# Side-chain replacements in a minibinder against a TfoX N-terminal domain protein

The target was a TfoX N-terminal domain-containing protein, or possibly one domain of it. Its binding site combined strands and loops, with methionines and aromatic residues bordered by basic side chains.

Target sequence: MSMPRPDEEMKQFFAAVMPSDPHIHIRPMFGNLAGFINGNMFVGLYGQQIFIRLPEDERSRLVEQEGASLFSPMPGKPMKEYVTLPEQWRETPDTITTWIEQSLQWVSAMPEKIPAKKKPSTKKSKDV

Starting binder, 65 residues: MIFSKNQLYFLKYIDYLIGASNSKDRKEAREIKDRFLRLKRQGKLTQKIFNEIEKEGFLLMFKYE

Helix 1 of the binder lay along target residues R27 to F30, while helix 3 met a hydrophobic surface including target M3, M41, F71 and P73. All structures and outcomes here were computed, not measured. Each trial was made from, and compared with, the best design so far, called the parent.

## Trial 1: K55F

Binder K55, in helix 3, hydrogen-bonded to the backbone of target P73. With phenylalanine there, predicted binding was about the same, and the parent stayed. The ring lay against target M3, P73 and M74, so new nonpolar contact may have offset the lost bond.

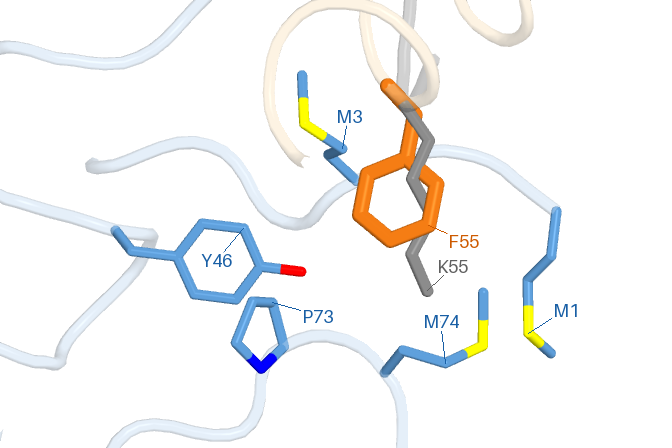
K55F near target M3, P73 and M74, with the old side chain gray, the new one orange and target residues blue. Only one of the repeated predictions is pictured each time, with dashes for its possible hydrogen bonds; some don't hold up in repeat predictions, and the text doesn't count them.

## Trial 2: N22M+E54W

Binder loop residue N22 had no steady partner, whereas E54 in helix 3 touched target M3 and formed a salt bridge with target R5. The double replacement ranked worse. The variant could not be placed reliably. Tryptophan cannot form that bridge, a plausible cost, but neither replacement was tested alone.

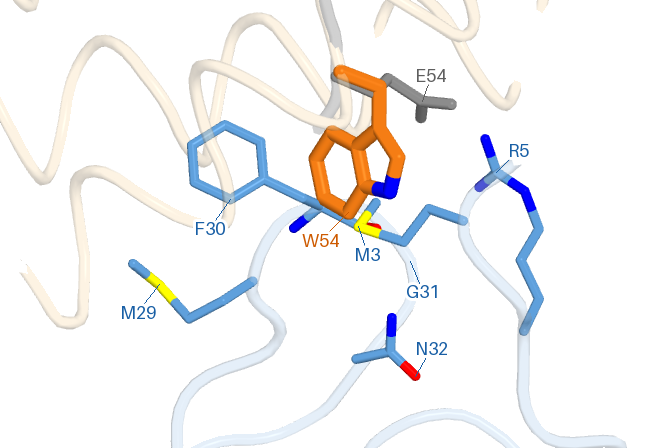
E54W, overlaid on the parent's pose, near target M3, R5 and F30.

## Trial 3: Y13M

In helix 1, binder Y13 rested on target P28, M29 and F30. Methionine left the ranking essentially unchanged and was not kept. It reached only target F30, suggesting that the ring's wider coverage was dispensable in this parent.

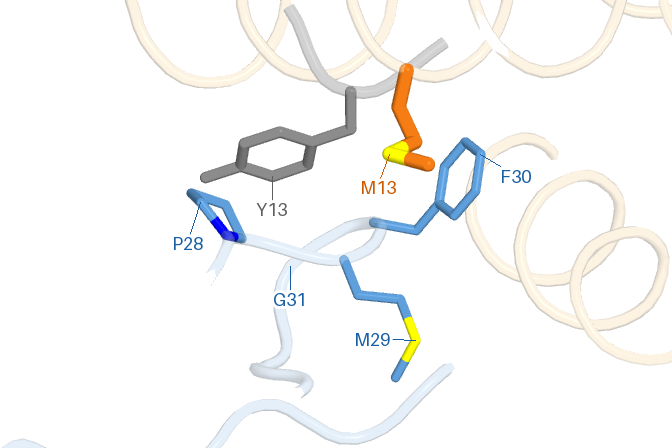
Y13M beside target P28, M29 and F30.

## Trial 4: E54A

Alanine replaced binder E54, the partner of target M3 and R5. This change was expected to reduce affinity. No dependable pose emerged, but a methyl group offers neither the charge nor the reach of glutamate, and either loss could have mattered.

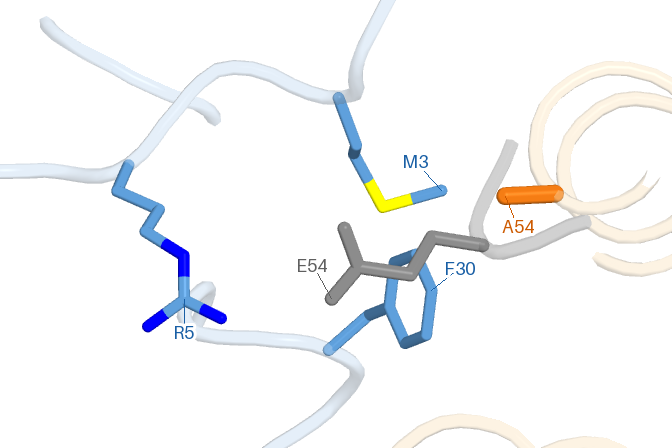
E54A with target M3, R5 and F30.

## Trial 5: E54K

Here the binder glutamate paired with target R5 became lysine. The variant was inferior by the score. Its placement was uncertain, but since a long, positive side chain also fell short, the negative charge was probably what suited this spot beside an arginine.

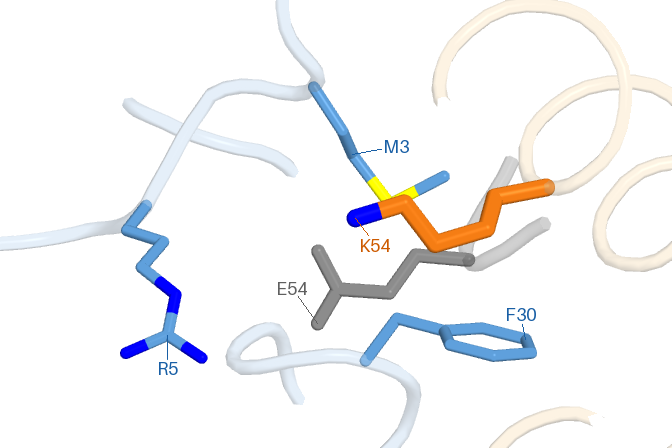
E54K with target M3, R5 and F30.

## Trial 6: F58T

Binder F58, in helix 3, sat among target M3, F30, Y46, F71 and P73. Predicted binding was weaker with threonine. The binding geometry was unresolved, though a small polar residue would plausibly fit this hydrophobic patch poorly.

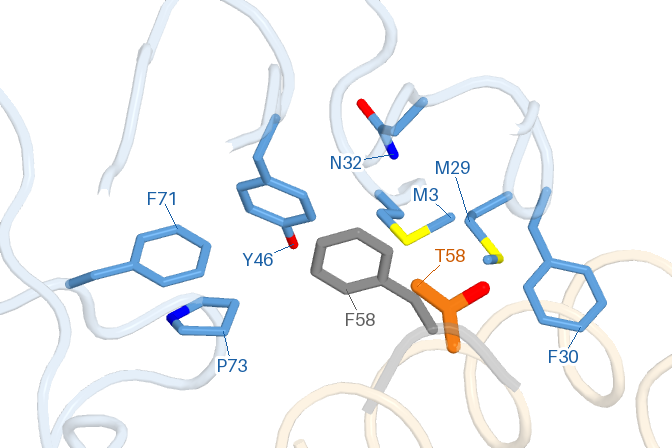
F58T among target M3, F30, Y46, F71 and P73.

## Trial 7: F58V

Valine took the place of binder F58 in the same hydrophobic patch. It ranked about level with the parent, which was retained. V58 touched only target M3 and F30, and the binder shifted, bringing its F62 against target P73 while its K55 and L59 lost contacts there. This rearrangement may have compensated for the smaller side chain.

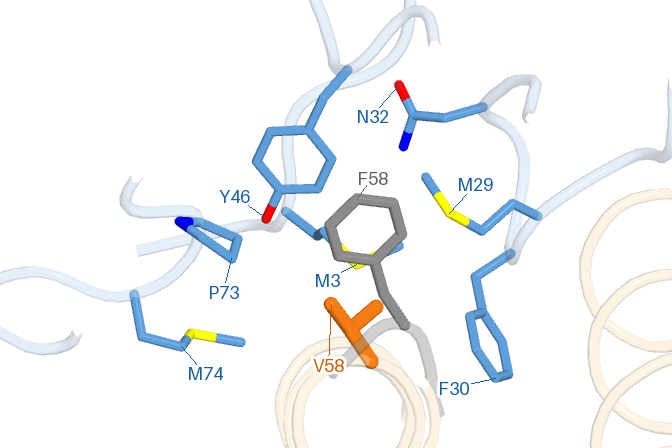
F58V near target M3, F30, Y46 and P73.

## Trial 8: M61Q

Late in helix 3, binder M61 contacted target M29, F30 and M41. Glutamine was expected to enhance affinity, and this variant became the parent. Q61 touched only target M41, while binder E54 gained contact with target F30 and binder F58 with target M29. Binder L17 lost target F30, and binder K55 lost its bond to target P73. Glutamine may have let its neighbours settle more favorably, although these mixed changes offered no clear explanation.

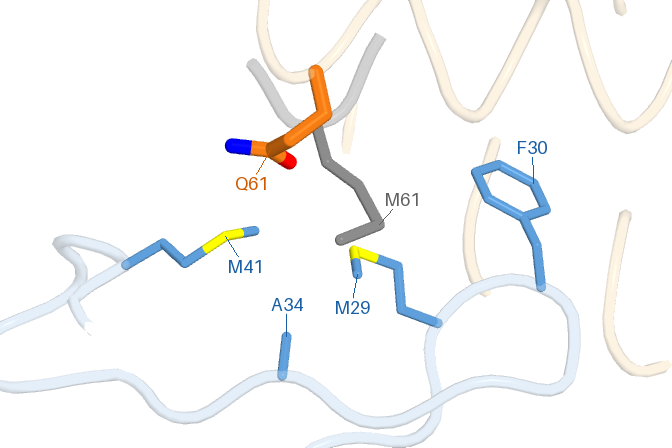
M61Q beside target M29, F30 and M41.

## Trial 9: Y9K

Binder Y9, in helix 1, leaned on target P28 in this parent. Lysine ranked worse. No trustworthy pose was obtained, but aromatic rings stack well on proline, and a flexible, charged chain was probably a poor substitute.

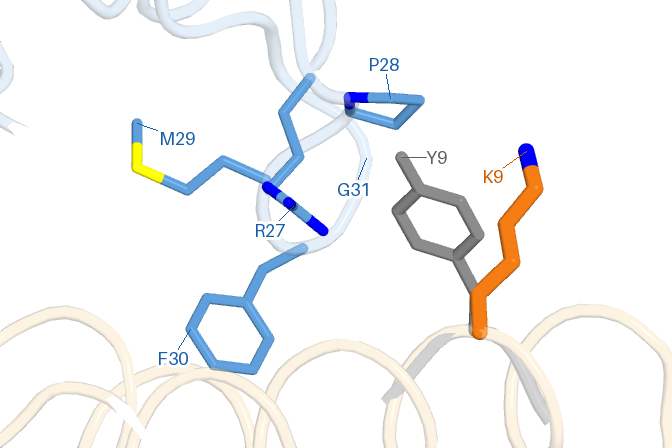
Y9K, overlaid on the parent's pose, near target R27, P28 and F30.

## Trial 10: F58V

Valine again replaced binder F58, whose contacts now included target M29. This time predicted binding weakened, and the pose was uncertain. Only M61Q distinguished this variant from that of trial 7, so the ring may have mattered more once the neighbouring methionine was gone. Tolerance of a replacement can depend on the rest of the sequence.

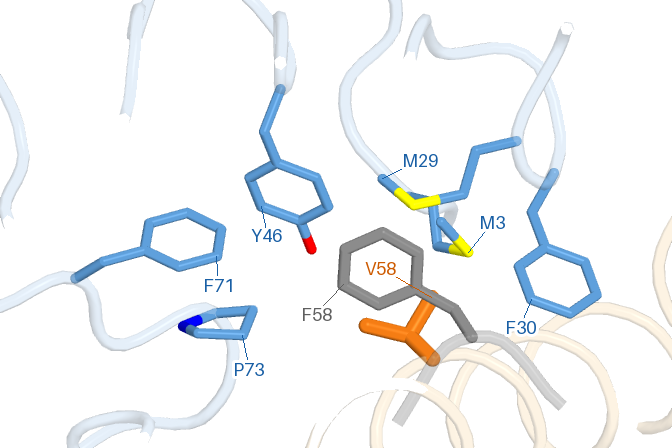
F58V among target M29, F30, Y46 and F71.

## Trial 11: S21Y

Binder S21, in the loop after helix 1, made no consistent target contact. Tyrosine was far inferior by the score. With no reliable pose, contacts could not explain the drop, though the bulky ring may have disturbed the loop.

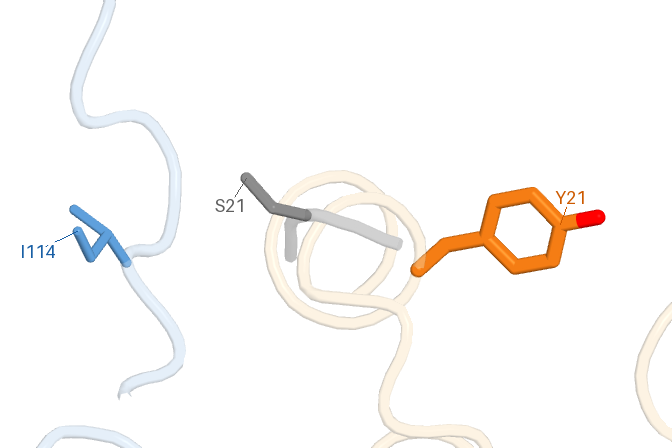
S21Y, overlaid on the parent's pose, near target I114.

## Trial 12: F58W

Tryptophan enlarged the ring of binder F58, which was surrounded by target residues including F30, Y46 and F71. Predicted binding was much weaker. The complex could not be modelled with confidence, but the indole may have been too large for a space that accommodated phenylalanine.

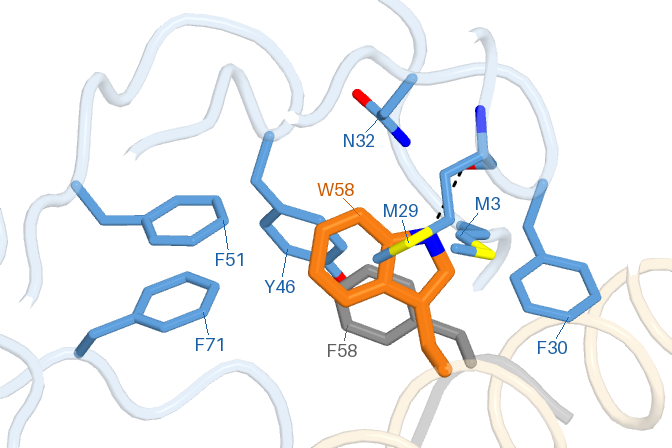
F58W among target F30, Y46, F51 and F71.

## Trial 13: K12D

Binder K12, in helix 1, had no lasting contact with the target. Aspartate ranked far better and was carried forward. D12 formed a salt bridge with target R27, and binder Y9 gained contact with target G31. Reversing the charge probably turned repulsion into attraction, which illustrates how a residue without direct contacts can still matter.

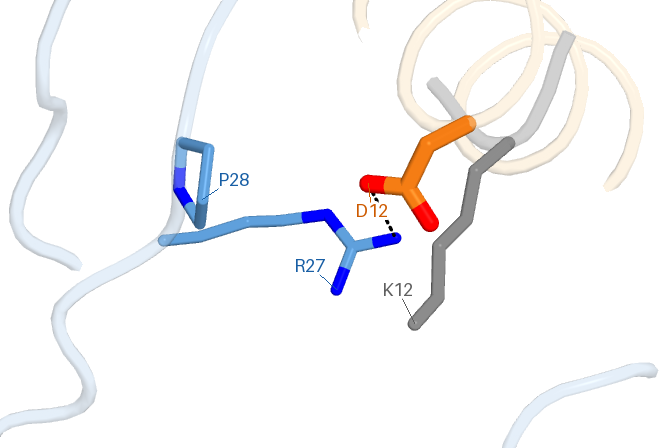
K12D beside target R27 and P28.

## Trial 14: A20S+S21P

Neither A20 nor S21 in the binder loop touched the target steadily. The pair of replacements was superior by the score, and both entered the parent. P21 nestled against target K113 and I114, while S20 remained without a steady partner. Proline may have added packing and stiffened the loop, but the two contributions were not separated.

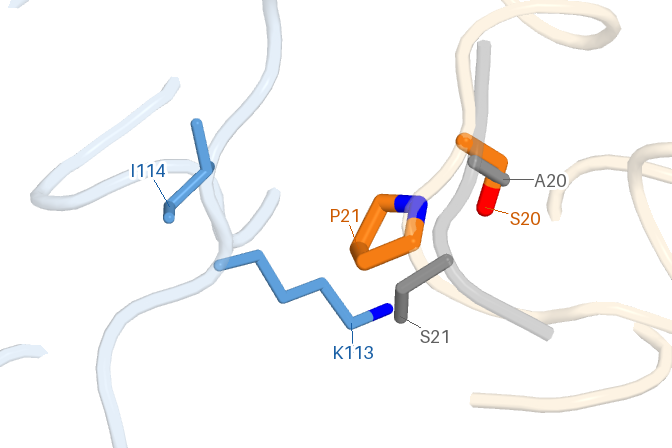
A20S+S21P near target K113 and I114.

## Trial 15: F58Y+E65V

Binder F58 occupied the hydrophobic patch, and the binder's last residue, E65, touched target R53 and hydrogen-bonded to target Y82. Together, the replacements were expected to reduce affinity greatly. Y58 kept the same partners, whereas V65 instead met target P78 through packing and a backbone hydrogen bond. Burying a hydroxyl, losing the glutamate's interactions, or both could have been responsible.

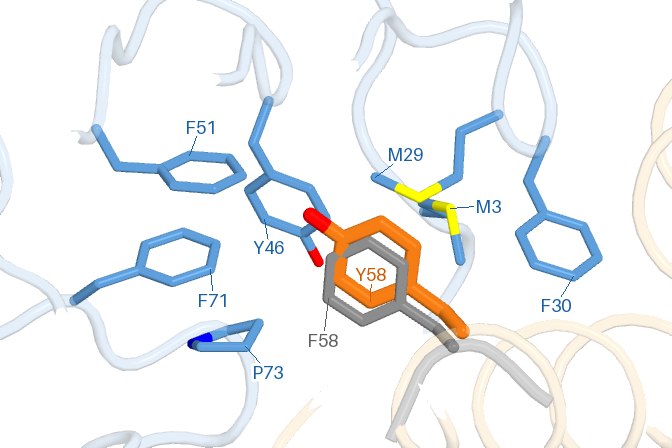
F58Y among target M29, F30, Y46 and F71.

## Trial 16: F10L

Binder F10, in helix 1, lay against target F30. Leucine made little difference to predicted binding and was not adopted. It preserved that contact, and binder I14 also reached target F30, so a nonaromatic hydrophobic residue appeared sufficient.

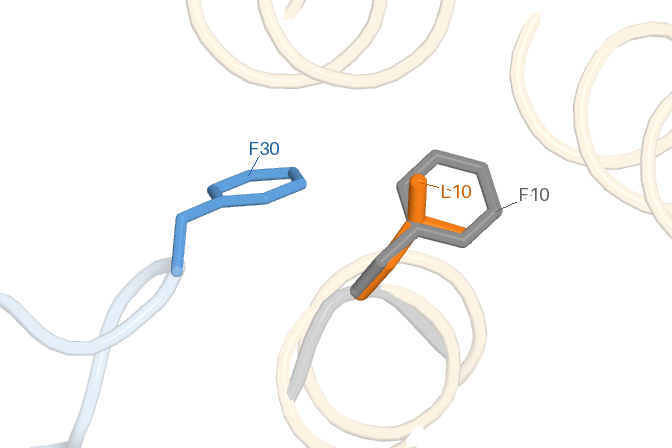
F10L beside target F30.

## Trial 17: G19E

At the end of helix 1, binder G19 only grazed target P115 and A116. Glutamate ranked about the same, leaving the parent in place. E19 made a backbone hydrogen bond with target A116 and touched target K117, while binder E65 gained a salt bridge with target R53. The added contacts brought no evident benefit, perhaps because water competes for such polar groups.

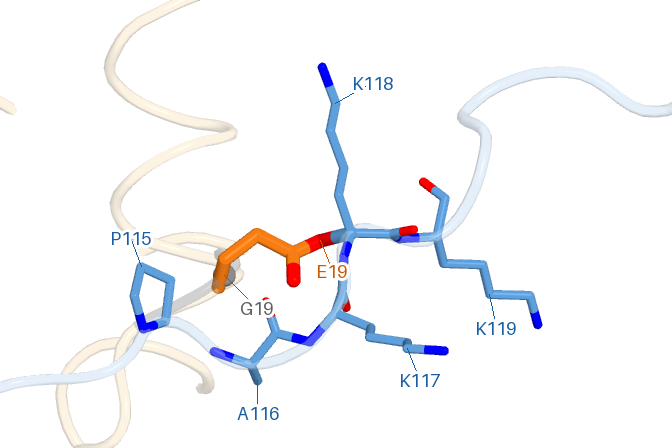
G19E near target P115, A116 and K117.

## The best design and what the target favored

The best design carried K12D+A20S+S21P+M61Q. It ranked far better than the start, and its interface was predicted with confidence.

Final sequence: MIFSKNQLYFLDYIDYLIGSPNSKDRKEAREIKDRFLRLKRQGKLTQKIFNEIEKEGFLLQFKYE

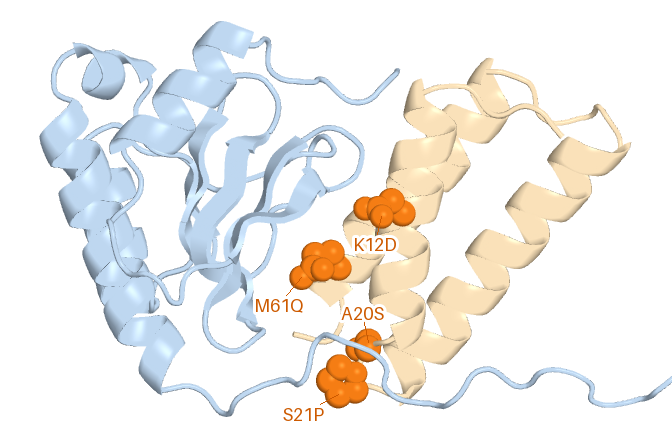
The final complex, with the target pale blue, the binder pale orange and side chains differing from the start as orange spheres.

The predictions favored a hydrophobic centre. Binder Y9, F10 and Y13 gathered around target F30, with leucine tolerated at position 10 and methionine at 13. Binder F58 filled the patch by target Y46 and F71, and no replacement there outranked it. Binder Y16, L59 and F62 added packing but were never varied.

Around this centre, the predictions favored acidic binder residues near target arginines: aspartate at 12 for R27 and glutamate at 54 for R5, although neither salt bridge appeared among the final model's contacts. They also preferred glutamine to methionine at binder position 61, and S20 together with P21 in the loop.

On the binder, the predictions argued against lysine at 9, tyrosine at 21, loss of the acid at 54, and the combination F58Y+E65V. At position 58 they disfavored threonine, tryptophan and, once Q61 was present, valine.